User: The target is a bacterial cytoplasmic protein.

Target sequence: MFNEKEYFKKWDPSVDYRKNPHLYNIGKGQQGVLICEPYKSEICQHWRFKTPHEASISASKIYTLFQSYLKEHDFVGADMAKKYLHMGFTRARRYANHRDGKKYDEDGNVLPQEHDAMTCDKARSAEIFKEYWRIARENPLYLKLKRKHKARLAQLVEQRFCKP

Starting nanobody, numbered sequentially along the chain: QVQLVESGGGLVQPGGSLRLSCAASRSIFNGQFVGWYRQAPGKERESVASHLIPGFTNYADSVKGRFTISRDNAKNTVYLQMNSLKPEDTAVYYCTTFDSEEFAESWGQGTQVTVSS

Backbone model:
């Protein structure tokens, strides 16, 4: 049985994933998003979530990159862009619950949940990224390329273990 | 660069209605953010309503149930229907979008809305 997690445990910052897409493990959630070049450098520079306006522009930029990657049939780029939209949601949501993104103080106590303008802005930012993340992950071409990528990875594992 | 032109502002009594229009020089609605913002004298610009993607709109709490954003893709125009207007809605209203061809945001010049008590 192919086990993508066991076979591809880590992403490697020294790999050029545009040139070596077969080394790209899809992983779970937003895993690999801070490692996989050149896509990290291309996408992360546009990632902002502090205010709803910043989030709107950031998500629009990243979604534009997602569409451009799809047009070029660059699955790794598209998957990376989708993961950055996901991370925009999770980070903004975390800051919406706690002003500094910290759940615990220096003594390990749970900090109170804050309800000020900053946390309201972060909640709005989270909803913006959540919606862009949803349409990205549901995109038919993205899903088709994802299936192709998974099939390619499974074939490579089978060839490696079943060939002289 | 996309050009955005707002219109439909004016003077209205409390409880009245206005419809703002934002005409874009080309199509901007294919997965792109479009929003209405306002700035009252002495205050920071704030988000009023937005189309983030087809089927999803976001409203400021202060305008929910009174304002409705809509669009006409054939005319490259977004609208803000403002009902039950209050003096606190008095502001310059701006239209904005992300211009995917220029990879940058674009803003209109604004249209004045005044609700006199």
């Amino acid at each position: 049985m192919f086990n993508e997690k066991e076979y591809f445990k880590k992403w490697d910052p020294s790999v050029d994933y545009r040139k070596n897409p077969h080394l790209y493990n899809i992983g779970k959630g937003q895993q690999g998003v801070l490692i996989c070049e050149p896509y990290k450098s291309e996408i992360c520079q546009h990632w902002r979530f502090k205010t709803p306006h910043e989030a709107s522009i950031s998500a629009s930029k990243i979604y534009t990159l997602f569409q451009s990657y799809l047009k070029e049939h660059d699955f790794v780029g598209a998957d990376m862009a989708k993961k950055y939209l996901h991370m925009g949601f999770t980070r903004a949501r975390r800051y919406a619950n706690h002003r500094d993104g910290k759940k615990y103080d220096e003594d390990g106590n749970v900090l109170p949940q804050e309800h000020d303008a900053m946390t309201c802005d972060k909640a709005r930012s989270a909803e913006i990224f959540k919606e862009y993340w949803r349409i990205a992950r549901e995109n038919p071409l993205y899903l088709k390329l994802k299936r192709k990528h998974k099939a390619r990875l499974a074939q490579l594992v089978e060839q490696r273990f079943c060939k002289p | 660069q996309v050009q955005l032109v707002e219109s439909g502002g004016g003077l209205v009594q409390p409880g009245g209605s206005l419809r703002l229009s934002c005409a874009a020089s080309r199509s901007i609605f294919n997965g792109q953010f479009v929003g209405w913002y306002r700035q009252a004298p002495g205050k920071e610009r704030e988000s009023v309503a937005s189309h983030l993607i087809p089927g999803f709109t976001n409203y400021a709490d202060s305008v929910k149930g009174r304002f409705t954003i809509s669009r006409d893709n054939a005319k490259n125009t977004v609208y803000l229907q403002m009902n039950s207007l209050k003096p606190e809605d008095t502001a310059v209203y701006y239209c904005t979008t992300f211009d995917s061809e220029e990879f940058a945001e674009s803003w209109g010049q604004g249209t004045q809305v005044t609700v006199s008590s």

Reply: The structures are computer models, and every effect on binding is predicted from them rather than measured.

User: Take the starting nanobody as the template. What happens with aspartate in place of Phe33 in CDR1, plus leucine in place of Phe98 and tyrosine in place of Phe103 in CDR3?

Reply: Phe33 rests on target Ser56, Phe98 on target Ser60 and Lys61, and Phe103 on target His46, Lys61, Thr64 and Leu65. Predicted affinity falls sharply, and the mutant has no reliable pose. Disturbing three rings probably spoils the fit against this helical surface, but the blame cannot be divided.

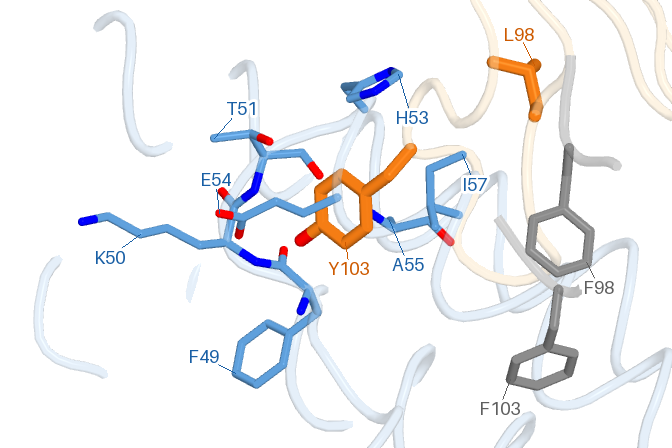
Tyrosine in place of Phe103 and leucine in place of Phe98, overlaid on the template's pose, with old side chains gray, new ones orange and target residues, including Phe49, His53 and Ile57, blue. In every panel, a dashed line is a polar contact in that particular model; the description keeps to bonds found in a majority of the models.

User: What about glutamine in place of Glu105 in CDR3?

Reply: The glutamate hydrogen-bonds to target His53 and lies against target Ile57. The modelled interaction gets much weaker, with no dependable placement. Glutamine has a similar size and can still hydrogen-bond, so the charged carboxylate seems to matter.

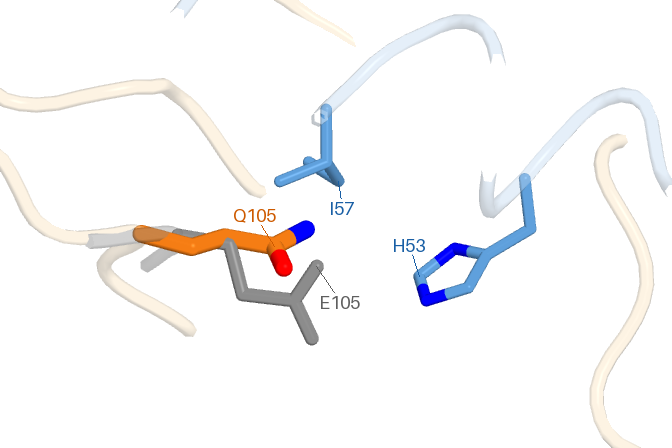
Glutamine in place of Glu105, with target His53 and Ile57.

User: And leucine in place of Phe33, with alanine in place of Leu52 and methionine in place of Ile53 in CDR2?

Reply: Phe33 meets target Ser56. Leu52 touches target Ile128 and has a backbone hydrogen bond with target Tyr132, while Ile53 sits against target Glu131, Tyr132 and Ile135. Predicted affinity is far lower, and the pose is uncertain. Lost hydrophobic packing is plausible, though no change is isolated.

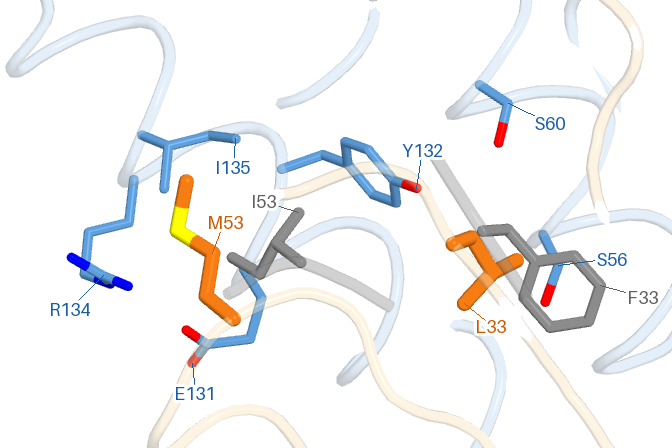
Leucine in place of Phe33 and methionine in place of Ile53, overlaid on the template's pose beside target Ser56, Glu131, Tyr132 and Ile135.

User: How about aspartate in place of Phe33, methionine in place of Phe56 and isoleucine in place of Ser100?

Reply: Besides Phe33 on target Ser56, this involves CDR2's Phe56 on target Glu131 and CDR3's Ser100, which grazes target Thr64. Predicted affinity falls steeply, and no convincing pose emerges. Burying a charge at position 33 may be costly, but the other changes could contribute.

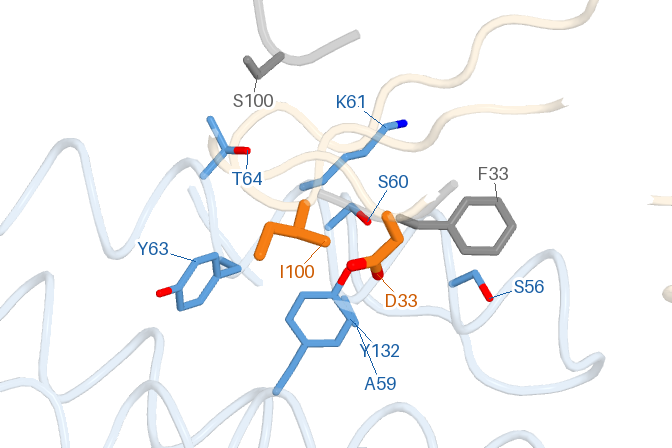
Aspartate in place of Phe33 and isoleucine in place of Ser100, overlaid on the template's pose near target Ser56, Ser60 and Thr64.

User: What comes of tryptophan in place of Leu52, tyrosine in place of Ile53 and leucine in place of Phe103?

Reply: The first two residues cover the target patch around Ile128, Tyr132 and Ile135, and Phe103 covers the one around target Lys61 and Leu65. The modelled interaction becomes far weaker, leaving no trustworthy contacts. The large rings may crowd one patch while leucine underfills the other.

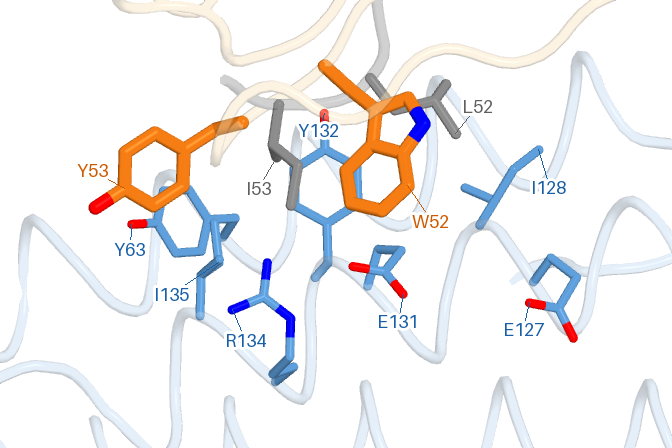
Tryptophan in place of Leu52 and tyrosine in place of Ile53, overlaid on the template's pose by target Ile128, Tyr132 and Ile135.

User: Within CDR1, what about valine in place of Gly31, leucine in place of Gln32 and histidine in place of Phe33?

Reply: Gly31 brushes target Tyr63 and Tyr132, Gln32 skims target Ser60, Thr64, Gln67 and Tyr132, and Phe33 rests on target Ser56. Predicted affinity is about the same, so the template stays.

Val31 finds no lasting partner, and His33 keeps the Ser56 contact. Leu32 lies against target Ser60 and Tyr63 and makes a backbone hydrogen bond with target Tyr132. Binder Ser47 and Asn58 gain hydrogen bonds to target Arg124, while binder Ile53 leaves target Tyr132. Gains and losses may cancel.

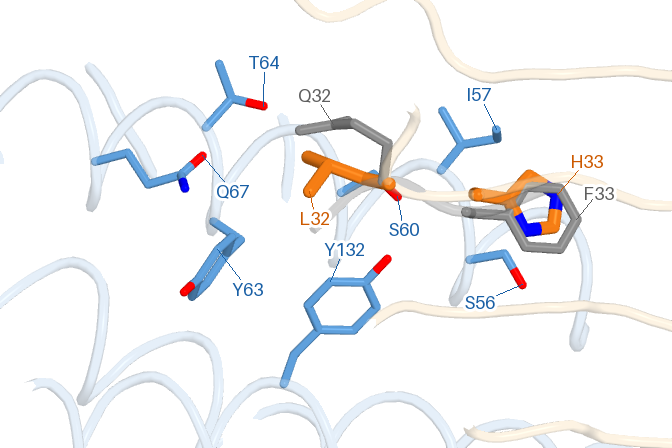
Histidine in place of Phe33 and leucine in place of Gln32, with target Ser56, Ser60, Tyr63 and Tyr132.

User: What does tryptophan in place of Phe33 do alone?

Reply: It replaces the ring on target Ser56. Predicted affinity falls, and the mutant cannot be placed with confidence. The double ring is probably too bulky here.

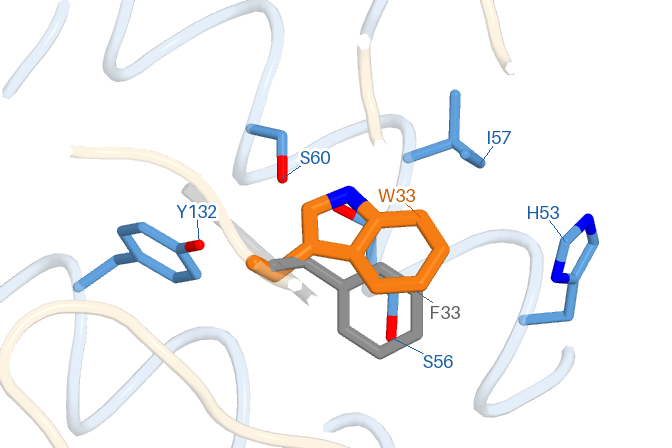
Tryptophan in place of Phe33, with target His53, Ser56 and Ile57.

User: And asparagine in place of Phe98?

Reply: Phe98 lies against target Ser60 and Lys61. The modelled interaction gets much weaker, with no settled pose. A short polar amide likely cannot replace a broad ring against the hydrocarbon part of the lysine.

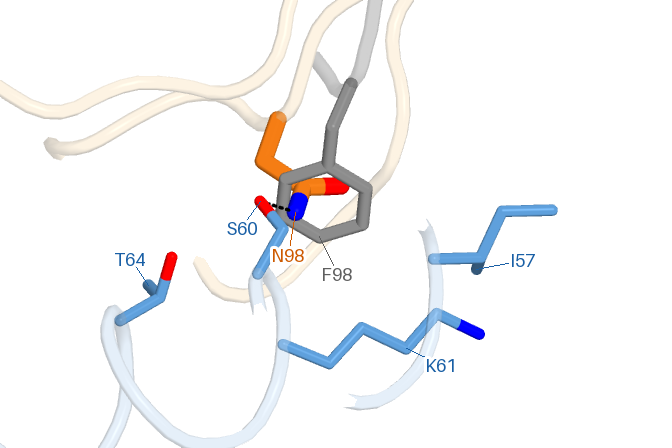
Asparagine in place of Phe98, with target Ile57, Ser60, Lys61 and Thr64.

User: What about leucine in place of Asn58 in CDR2?

Reply: Asn58 has no consistent contact with the target. Predicted affinity rises, and this mutant becomes the template. Leu58 reaches target Ile128, as binder Phe56 now does, and binder Leu52 adds target Ser56. A nonpolar side chain probably helps by covering more of that isoleucine.

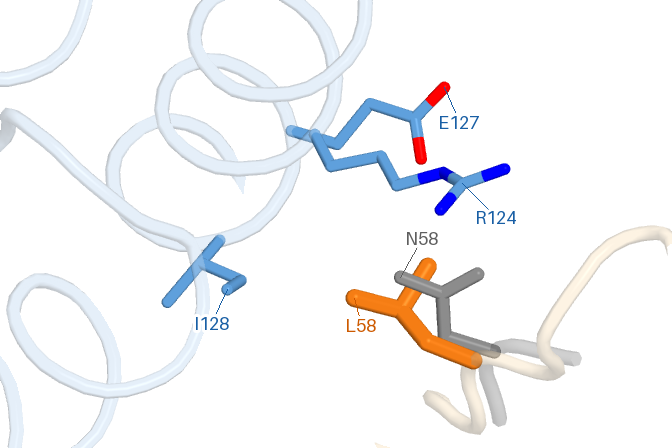
Leucine in place of Asn58, with target Arg124, Glu127 and Ile128.

User: With Leu58 carried forward, what does glycine in place of Leu52 do?

Reply: Leu52 now touches target Ser56, Ile128 and Tyr132, with a backbone hydrogen bond to the last. Predicted affinity is lower. Glycine only grazes that tyrosine, suggesting that the leucine side chain fills useful space.

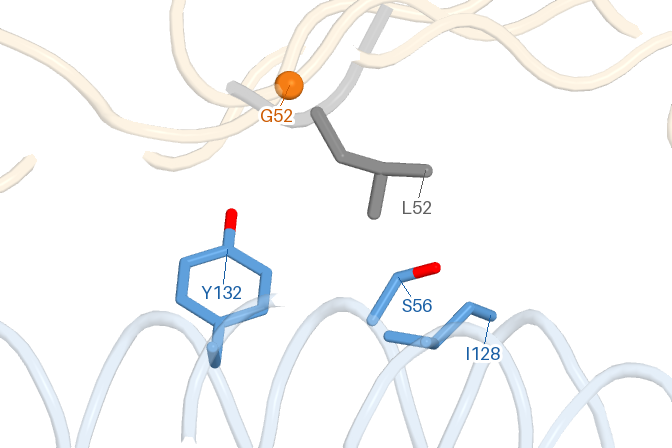
Glycine in place of Leu52, with target Ser56, Ile128 and Tyr132.

User: How about leucine in place of Gln32, histidine in place of Phe33 and arginine in place of Pro54?

Reply: Here Gln32 brushes target Tyr132, Phe33 covers target Ser56 and Ile57, and CDR2's Pro54 has no stable contact. The modelled interaction gets weaker.

Leu32 meets target Ser60, and Arg54 meets target Ile135. His33 keeps the old ring's contacts and hydrogen-bonds to target Ser56, with a backbone hydrogen bond to target Ser60. Binder Ile53 gains target Tyr63, but binder Leu52 loses target Ser56 and its backbone hydrogen bond, and binder Phe56 leaves target Ile128. The new hydrogen bonds may not repay the cost of burying a more polar ring.

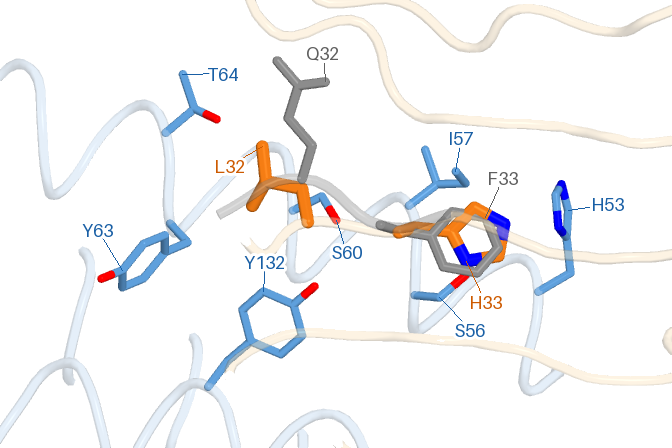
Histidine in place of Phe33 and leucine in place of Gln32, with target Ser56, Ile57, Ser60 and Tyr63.

User: What happens with tyrosine in place of Phe98?

Reply: In this template, Phe98 sits against target Ile57, Ser60 and Lys61. Predicted affinity falls sharply, and no reliable pose remains. Tyrosine adds only a hydroxyl, so the site seems to lack either room or a partner for it.

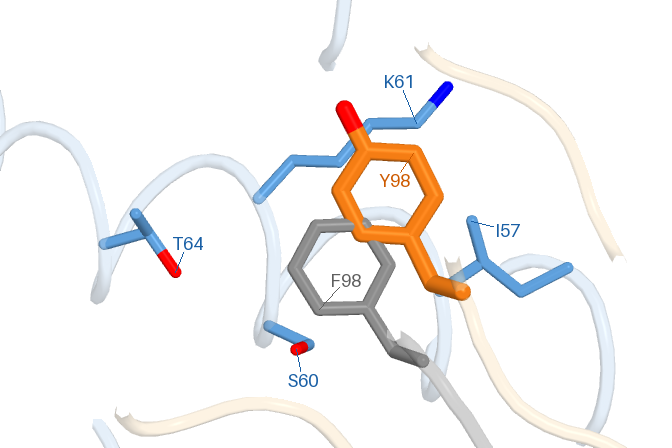
Tyrosine in place of Phe98, with target Ile57, Ser60 and Lys61.

User: And histidine in place of Phe33 by itself?

Reply: The phenylalanine covers target Ser56 and Ile57. Predicted affinity is much lower. The nanobody shifts, putting His33 against target Ser60. Binder Ile53 stops packing against target Glu131 and Tyr132, and takes over the backbone hydrogen bond to that tyrosine from binder Leu52. Binder Pro54 and Phe56 pick up target Ile135 and Tyr132, respectively. The nonpolar ring may therefore help seat CDR2 as well.

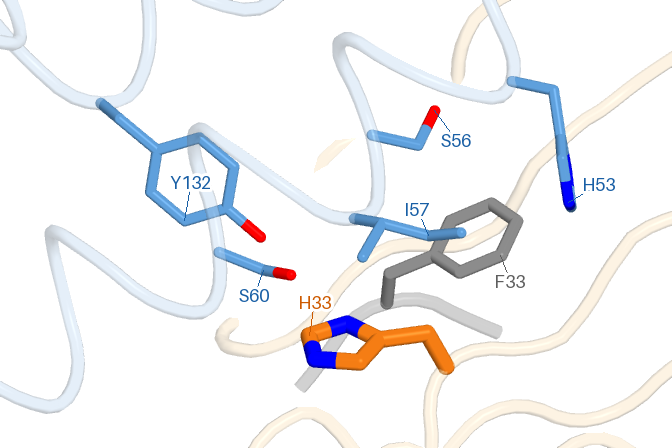
Histidine in place of Phe33, with target Ser56, Ile57, Ser60 and Tyr132.

User: What about leucine in place of Gln32, alanine in place of Val34 and arginine in place of Pro54?

Reply: Gln32 skims target Tyr132, while neither CDR1's Val34 nor Pro54 keeps a target contact. The modelled interaction gets stronger, and all three changes join the template.

Leu32 and binder Ile53 now lie against target Tyr63, Arg54 rests on target Ile135, and Ala34 has no steady partner. Binder Leu52 and Phe56 lose the same contacts as in the earlier mutant with Leu32 and Arg54, so those contacts appear dispensable. Wider nonpolar packing with Phe33 retained may explain the gain, although no single change can be credited and contacts reveal no role for Ala34.

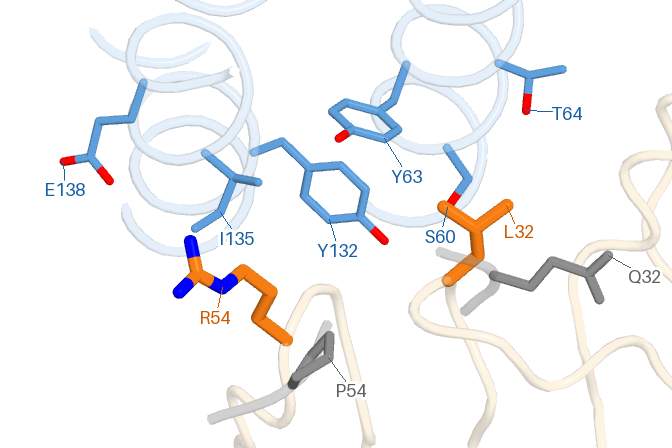
Leucine in place of Gln32 and arginine in place of Pro54, with target Tyr63, Tyr132 and Ile135.

User: From there, how about tyrosine in place of Leu32, leucine in place of Ile53 and valine in place of Leu58?

Reply: Leu32 touches target Tyr63, Ile53 spans target Tyr63, Glu131, Tyr132 and Ile135, and Leu58 covers target Ile128. Predicted affinity falls. Tyr32 keeps target Tyr63, but Leu53 misses target Glu131, and Val58 trades target Ile128 for Arg124. Binder Phe33 loses target His53, and framework Asp61 loses its salt bridge with target Arg124. Side-chain length and branching likely matter here, though the effects cannot be separated.

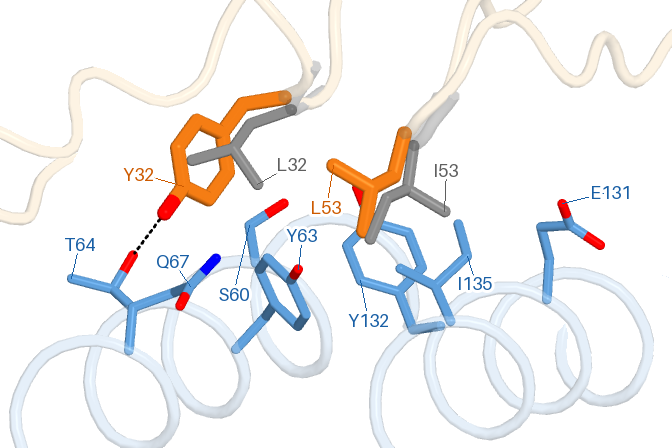
Leucine in place of Ile53 and tyrosine in place of Leu32, with target Tyr63, Glu131, Tyr132 and Ile135.

User: What does histidine in place of Phe33 do on this template?

Reply: Phe33 now touches target His53, Ser56 and Ile57. The modelled interaction becomes far weaker. His33 keeps the latter two but loses target His53, while binder Leu58 adds target Arg124. That modest difference hardly explains the size of the drop, and the cost of removing water from histidine may contribute.

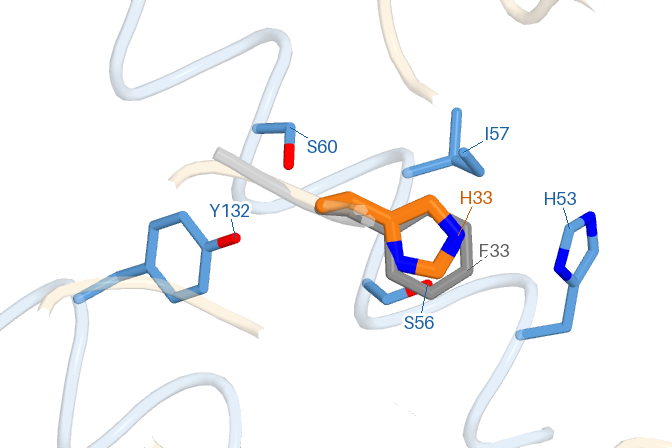
Histidine in place of Phe33, with target His53, Ser56 and Ile57.

User: Which design is best overall?

Reply: It is the template with leucine in place of Gln32, alanine in place of Val34, arginine in place of Pro54 and leucine in place of Asn58. Its predicted affinity is far higher than the starting nanobody's, and its interface is modelled with confidence.

Its sequence is: QVQLVESGGGLVQPGGSLRLSCAASRSIFNGLFAGWYRQAPGKERESVASHLIRGFTLYADSVKGRFTISRDNAKNTVYLQMNSLKPEDTAVYYCTTFDSEEFAESWGQGTQVTVSS

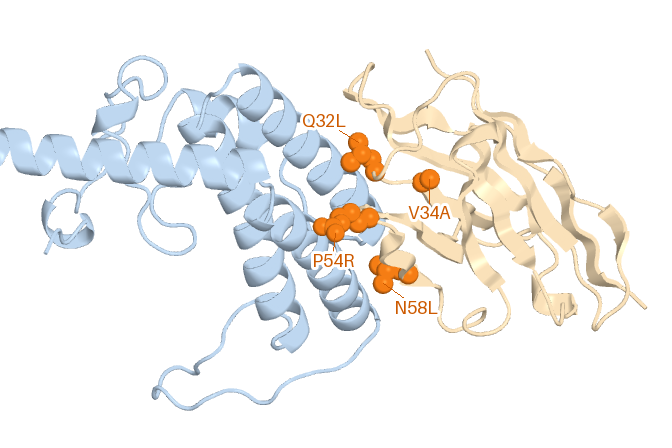
The whole final complex, with the target pale blue, the binder pale orange and side chains that differ from the start as orange spheres.

User: What does this target want from a binder?

Reply: The predictions favor phenylalanine at binder positions 33 and 98, against the target stretch from His53 to Lys61. Binder Phe103 extends that cover to target Thr64 and Leu65, though it is never changed alone. Target His53 is best served by keeping binder Glu105, alongside framework Tyr37 and Trp107.

Around target Ile128, Tyr132 and Ile135, they favor the binder's branched nonpolar Leu52, Ile53 and Leu58, with Phe56 and the Asp61 salt bridge nearby. Binder Leu32, Ala34 and Arg54 are favored as a group that adds packing on target Tyr63 and Ile135.

They argue against histidine or tryptophan at binder position 33, asparagine or tyrosine at 98, removing the side chain at 52 and neutralizing 105. The predicted gains come from keeping the aromatic core and adding contacts at positions that were scarcely engaged.